# Reading a nanobody interface, swap by swap

The target, a DUF4325 domain-containing protein or one domain of it: MQDLKIKEIVGDKCTGYNEGKRLFTILDSFLSKGISANVDMDGVVFASSSFFNAAFGELVLKYDIPFLRERLKFDKLSNKDKFLLSKSISLAKKVKEESTSDFSKATPASI

The starting binder, a 114-residue nanobody: DVQLQESGGGLVQAGGSLRLSCAASGSVDSLIAMGWWRQAPGKEREFVARIARSGDTKLADSVKGRFTISIDSAENTLALQMNRLKPEDTAVYYCFALVDGRYWGQGTQVTVSS

Here is the predicted structure of the unmutated complex.
């Protein structure tokens, strides 16, 4: 298992897409080889929805949820970080479900 | 808010090609993915293709090998290249974006004649 200290990789402020993409690239390089990773948010003082969407929302679109659950661990997340992470995962899971026959029975909402 | 504008629909003979485009504007900093759904007359809307902001793609089985989804150089402009079109591909094609929620375009008509 690789221990990833996010502050050392992208800094103490994970402000947007570029920081998220850097983390995604590192995680994808491990996960594509079946290597587990621990995401340690210690010392990170700010993380945006753009960061979590780019780093983890896109992983959910690429990998199976059971595969990610087994290989991707999180440490030292604030309550706000947990909320934003959970939202990113939930949004991406909904798109995966909508990419099957299950969503075909629902009318897309306006807006 | 996010606004989606489709273009490139039209009438084409079976075996022909069309290229759809979708321009996304507004608050797209949190964009996760874009894609296309379609709805034929008398049928439910169905998934066609999606592409993650990073470039990973998924296509419906019915269009694999015929359709290609991409994001153009602007990253906020989605394209669907549709080759070897069949009458069964006739539908309104809706652009879709996943950002902080789900967003839909107004749709563009694709008609494939025999």
């Amino acid at each position: 298992m690789q221990d990833l200290k996010i502050k050392e990789i992208v800094g103490d402020k994970c402000t947007g897409y570029n920081e998220g993409k850097r983390l995604f690239t590192i995680l994808d390089s491990f996960l594509s080889k079946g290597i587990s990773a621990n995401v340690d948010m210690d010392g990170v003082v700010f993380a945006s929805s753009s960061f979590f969407n780019a780093a983890f929302g896109e992983l959910v679109l690429k990998y199976d949820i059971p595969f990610l659950r087994e290989r991707l661990k999180f440490d030292k997340l604030s309550n706000k970080d947990k909320f934003l992470l959970s939202k990113s995962i939930s949004l991406a899971k909904k798109v995966k479900e909508e990419s099957t026959s299950d969503f075909s029975k629902a009318t897309p909402a306006s807006i | 808010d996010v606004q989606l504008q489709e273009s490139g629909g039209g009438l084409v003979q079976a075996g022909g090609s069309l290229r759809l485009s979708c321009a996304a504007s507004g608050s797209v900093d949190s964009l996760i993915a874009m894609g296309w759904w379609r709805q034929a007359p008398g049928k439910e809307r169905e998934f066609v293709a999606r592409i993650a902001r990073s470039g990973d793609t998924k296509l419906a089985d019915s269009v694999k090998g015929r359709f290609t989804i991409s994001i153009d150089s602007a990253e906020n402009t989605l394209a669907l290249q549709m080759n070897r079109l069949k009458p069964e591909d006739t539908a309104v094609y809706y652009c879709f974006a996943l950002v902080d929620g789900r967003y839909w375009g107004q749709g563009t008509q694709v008609t494939v004649s025999s």

The site is largely helical. The binder's CDR1 loop meets target S49, S50, N53 and L61, CDR2 reaches Y17, E58 and S99, and CDR3 lies against L91, K94, V95 and E98.

Nothing here is measured: every structure and every effect on binding comes from a model. Numbering runs sequentially along each chain, with no antibody scheme. Each design alters the best binder so far, called the parent sequence, and all swaps are on the binder.

## CDR1, CDR3 and the helices

Q: In CDR1, S30 hydrogen-bonds to target S49 and S50 and, through its backbone, to N53. Does S30→N make a stronger or weaker candidate?

A: Weaker, the model predicts, and it cannot place the binder with confidence. Asparagine also forms hydrogen bonds, but may be too large here.

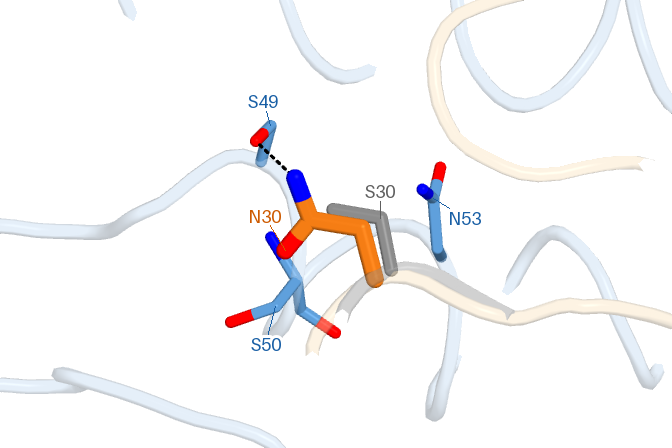
S30→N beside target S49, S50 and N53, with the old side chain gray, the new one orange and target residues blue. Only one of the repeated predictions is pictured each time, with dashes for its possible hydrogen bonds; the text follows the consensus of the predictions, so the two can differ.

Q: In CDR3, F96 rests against target V95, and G101 grazes target L91. Is F96→I with G101→A an upgrade?

A: No, it is a large predicted downgrade, with no reliable pose. Losing the ring or stiffening the loop could be responsible, but the pair cannot tell us which.

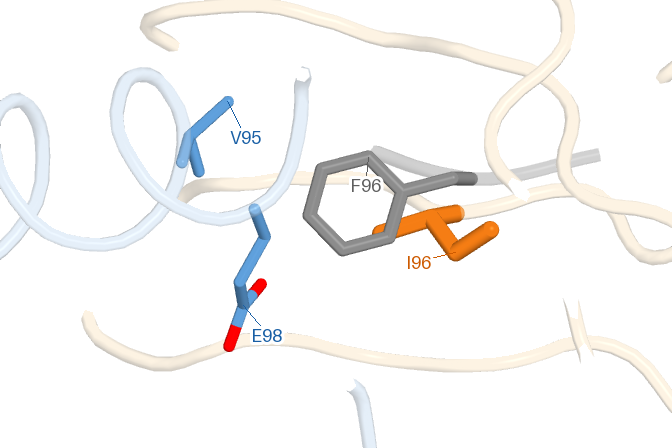
F96→I with target V95 and E98.

Q: L98, also in CDR3, touches target L91 and V95. Gain, loss or no change from L98→V?

A: Essentially no predicted change, so the parent sequence stays. Valine keeps both hydrophobic contacts, which may be enough, although binder F96 loses target V95 and S30 loses its side-chain hydrogen bonds.

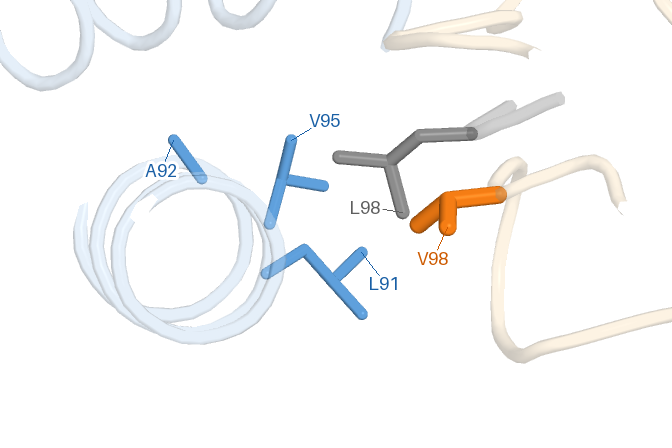
L98→V with target L91, A92 and V95.

Q: Back at G101, on the fringe of target L91, what is the verdict on G101→S?

A: Detrimental, by prediction. Serine still only brushes L91, and binder R102 no longer leans on target K94. The loop may need glycine's flexibility.

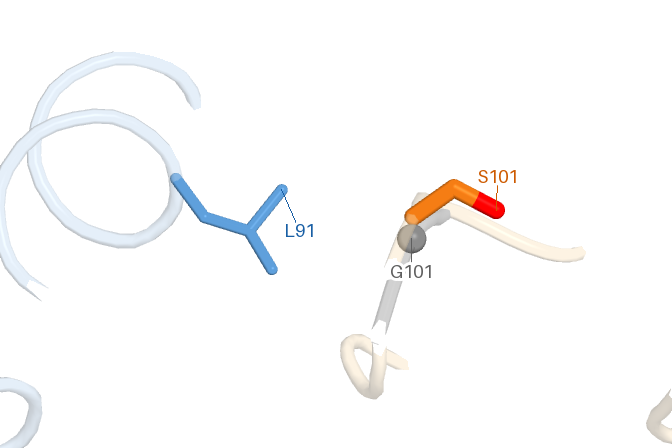
G101→S near target L91.

Q: L31 in CDR1 has no steady contact with the target. A colleague expects L31→E to weaken binding. Does the model agree?

A: Yes, it predicts much poorer binding and finds no convincing pose. Target contacts don't explain this; perhaps leucine supports the loop in a way a charged residue cannot.

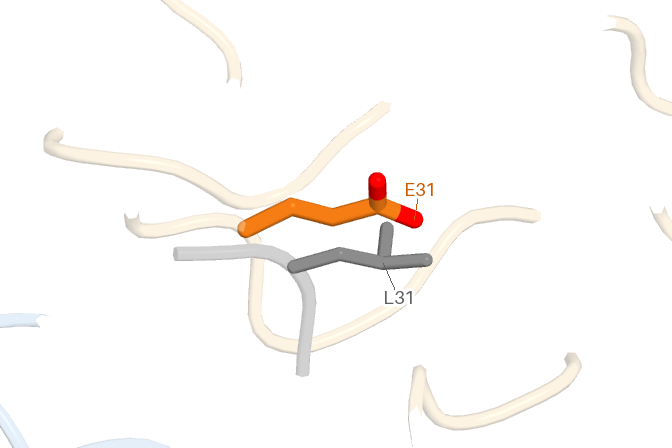
L31→E, with no target residue close enough to draw.

## Around target N53, E58 and L61

Q: In CDR2, R53 lies against target Y17, while S54 hydrogen-bonds to target E58 through backbone and side chain. Keep or cut R53→N with S54→N?

A: Cut: predicted binding falls sharply and the pose becomes uncertain. A shorter reach toward Y17 or crowding at E58 could each contribute.

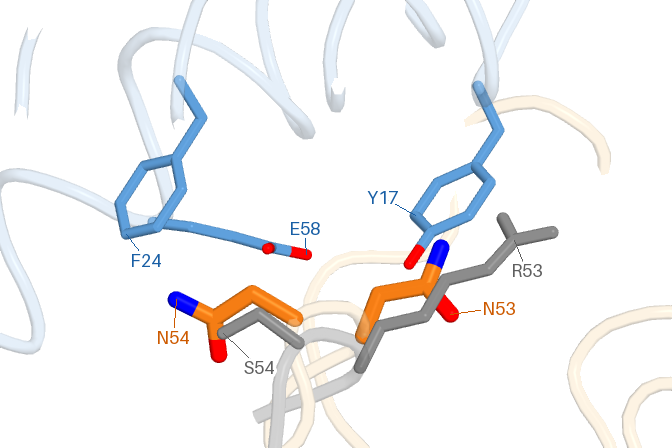
R53→N and S54→N with target Y17, F24 and E58.

Q: I32 in CDR1 contacts target N53 and L61. Is the I32→L design stronger or weaker?

A: Stronger, the model suggests, and it becomes the parent sequence. Leucine keeps both partners and adds target G57, E58 and A92. It branches farther from the backbone than isoleucine, which probably fits the space between the helices better. Binder V99 gains a backbone hydrogen bond to target N53, while S30 trades its side-chain hydrogen bonds for close contact.

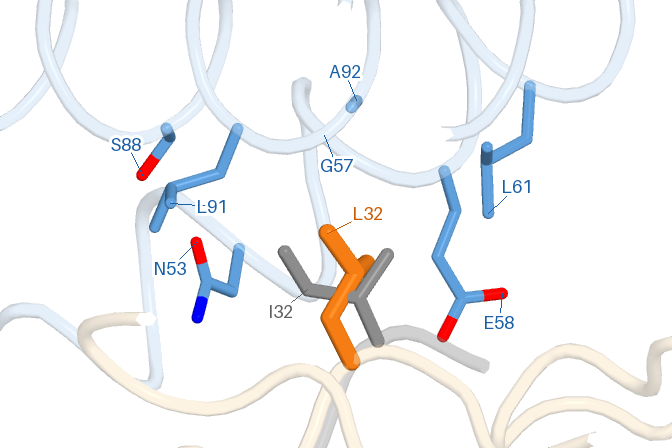
I32→L among target N53, G57, E58, L61 and A92.

Q: The backbone of D100, in CDR3, hydrogen-bonds to target K87. Does D100→Y improve on the parent sequence?

A: No, it is a steep predicted downgrade, without a trustworthy pose. Tyrosine could in principle make the same backbone bond, so its bulk or the lost negative charge near the lysine may be the trouble.

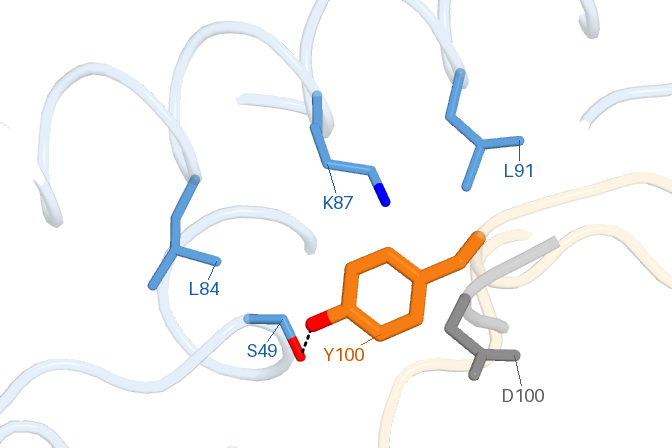
D100→Y with target S49, L84, K87 and L91.

Q: S30 now nestles against target S49 and S50, with backbone hydrogen bonds to S50 and N53. Gain or loss from S30→I?

A: A large predicted loss, and the binder's placement is unclear. Polar and nonpolar replacements have both fallen short, suggesting room for only a small side chain.

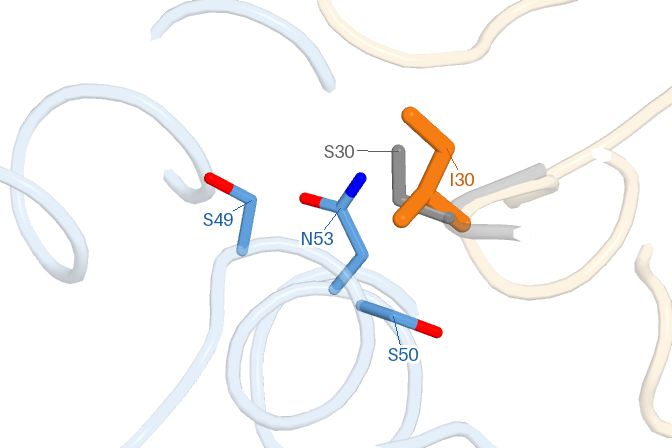
S30→I with target S49, S50 and N53.

Q: D56 in CDR2 only just reaches target K62. What is the verdict on D56→Y?

A: Beneficial in the model, and Y56 joins L32 in the parent sequence. The ring lies against target L61 and K62. Covering leucine and lysine's hydrocarbon stem seems worth more than a loosely placed opposite charge.

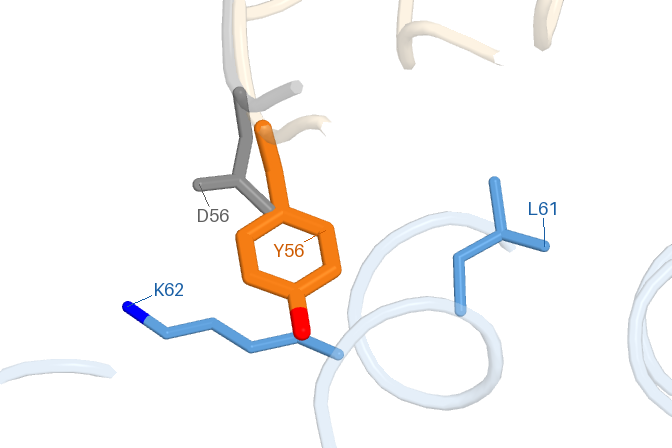
D56→Y with target L61 and K62.

## Side chains around the rim

Q: R102 in CDR3 forms a salt bridge with target E98 and touches the like-charged target K94. My colleague expects R102→K to bind more poorly. Is that the prediction?

A: No, predicted binding is comparable, and arginine stays. Lysine keeps the salt bridge and remains near K94, though no longer pressed against it. The positive charge may be what counts.

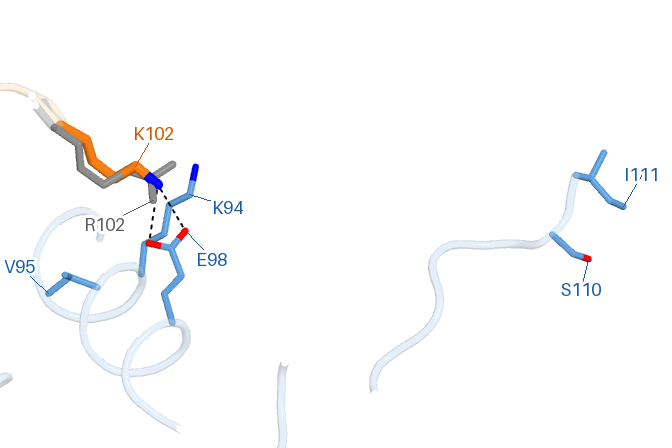
R102→K with target K94, V95 and E98.

Q: Y56 covers target L61 and K62. What is the call on Y56→W?

A: Cut, as modelled binding is far worse. Tryptophan touches the same two residues, so the contacts give no explanation. Its double ring may fit less comfortably.

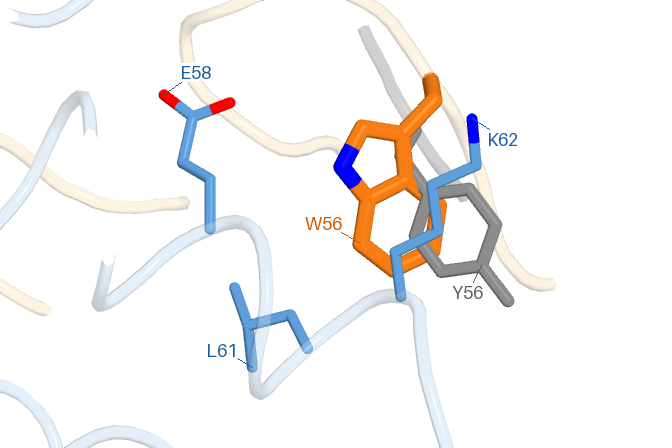
Y56→W with target E58, L61 and K62.

Q: R53 rests on target Y17. Would R53→I be stronger or weaker?

A: Much weaker, by prediction. Isoleucine still touches Y17 and adds backbone hydrogen bonds to it and target E58, but the binder shifts. Binder A52 loses target E58, and F96 loses target V95. Arginine's long, charged side chain may suit the original pose better.

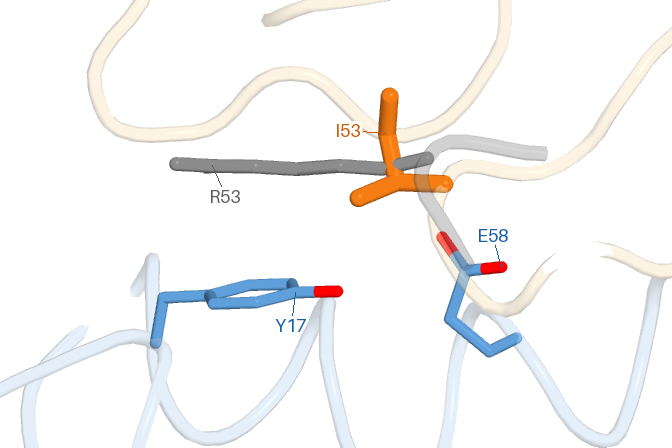
R53→I with target Y17 and E58.

Q: In CDR1, the backbone of D29 hydrogen-bonds to target S50. Is D29→P an upgrade?

A: No, the model marks it far down. That bond survives, but neighboring S30 gives up its backbone bond and snug contact with target S50 for side-chain hydrogen bonds. Proline's rigid ring may distort the loop.

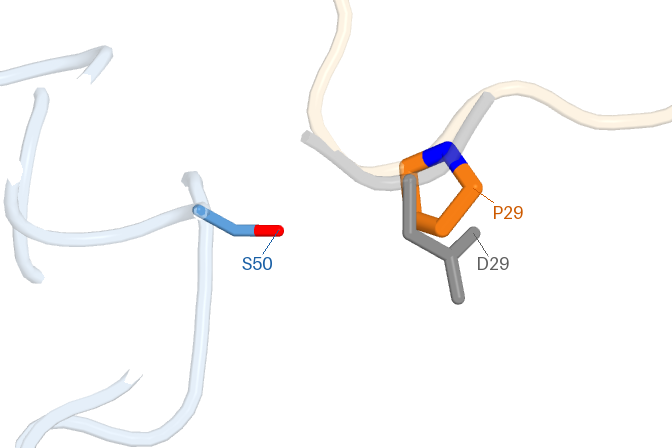
D29→P beside target S50.

## The L91–S99 helix and the neighboring face

Q: L98 spans target L91 and V95. Gain, loss or no change from L98→H?

A: A predicted loss. Histidine keeps V95 but lets go of L91, the pose moves, and binder R50 loses its hydrogen bond to target S99. A small polar ring probably covers this hydrophobic patch poorly.

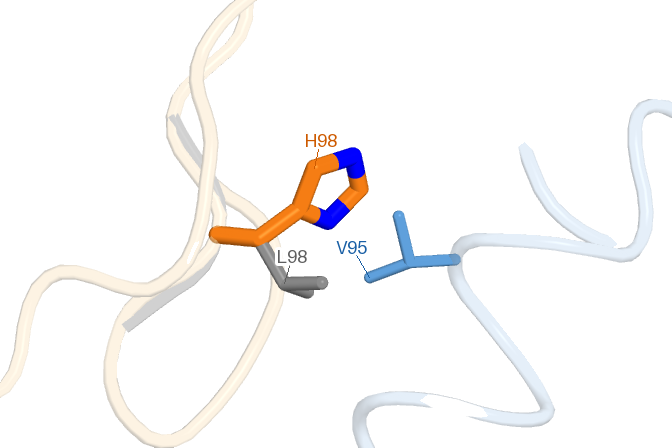
L98→H near target V95, with the old binder laid onto the new pose.

Q: R50 in CDR2 both lies against target S99 and hydrogen-bonds to it. What is the verdict on R50→N?

A: Strongly detrimental in the model. Asparagine makes only glancing contact with target V95 and S99, and is likely too short to do arginine's job.

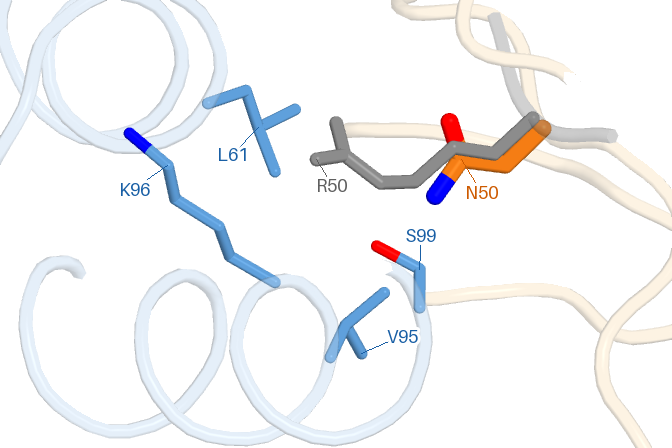
R50→N with target L61, V95, K96 and S99.

Q: S54 hydrogen-bonds to target E58 by backbone and side chain, and L98 touches target L91 and V95. My colleague expects S54→G with L98→Y to weaken binding. Does the model?

A: No, it predicts stronger binding, and both swaps enter the parent sequence. Glycine keeps the backbone bond. Tyrosine holds L91 and V95, adds target K94 and hydrogen-bonds to target E98. Binder L32 gains target L91 and R50 gains V95, while F96 and V99 each lose a contact. Tyrosine's ring and hydroxyl plausibly suit a hydrophobic patch with a charged edge, but neither swap is tested alone.

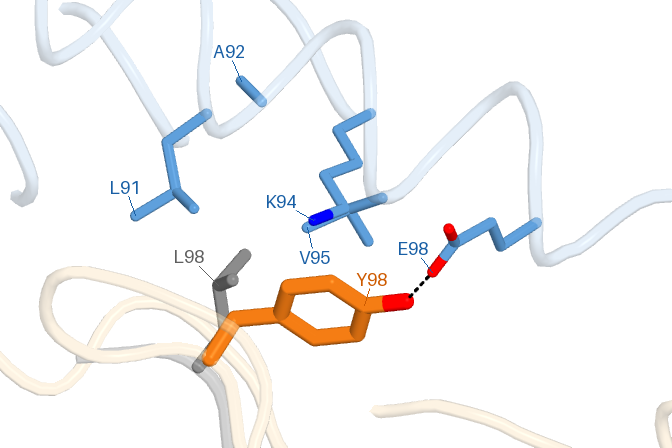
L98→Y with target L91, A92, K94, V95 and E98.

Q: L32 now touches target N53, G57, E58, L61, L91 and A92, and R53 still meets target Y17. Keep or cut L32→M with R53→Y?

A: Cut: predicted binding drops a long way. Methionine loses G57 and E58, and although tyrosine keeps Y17, the pose shifts and binder S30 sits less snugly on target S49 and S50. Either swap could be responsible.

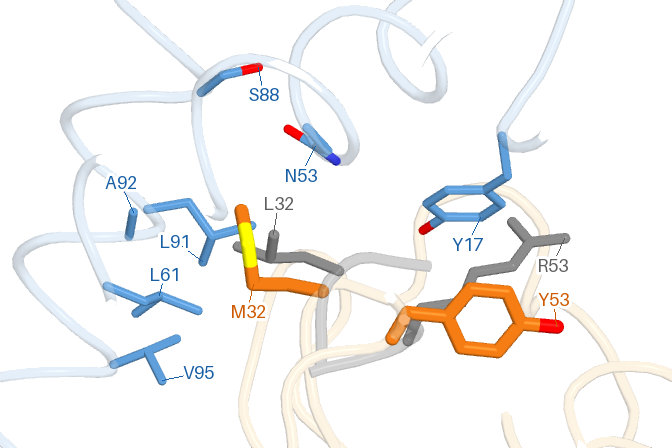
L32→M and R53→Y with target Y17, N53, L61, L91 and A92.

## What the target wants

The best design carries I32→L, S54→G, D56→Y and L98→Y. It has a confidently modelled interface and is predicted to bind far better than the start.

Its sequence: DVQLQESGGGLVQAGGSLRLSCAASGSVDSLLAMGWWRQAPGKEREFVARIARGGYTKLADSVKGRFTISIDSAENTLALQMNRLKPEDTAVYYCFAYVDGRYWGQGTQVTVSS

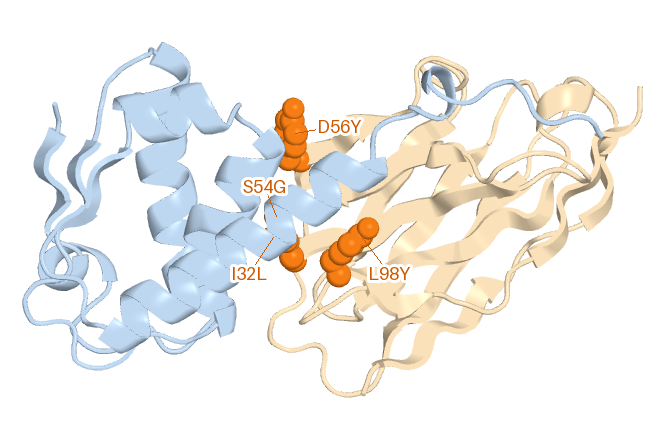
The final complex, with the target pale blue, the binder pale orange and side chains that differ from the start as orange spheres.

The predictions favor well-fitted hydrophobic contact: leucine at binder position 32, between target N53, L61, L91 and A92, and tyrosine at 56, over target L61 and K62. Position 98 needs to cover target L91 and V95. Tyrosine there, paired with G54, also reaches target E98.

Around these, the model prefers a small serine at 30, long arginines at 50 and 53 for target S99 and Y17, and a backbone hydrogen bond from 54 to target E58. Either arginine or lysine at 102 can pair with target E98.

The predictions argue against larger residues at 30, proline at 29, glutamate at 31, tryptophan at 56, histidine at 98, tyrosine at 100 and replacing G101. Even binder residues with little target contact appear to matter, perhaps by shaping the loops.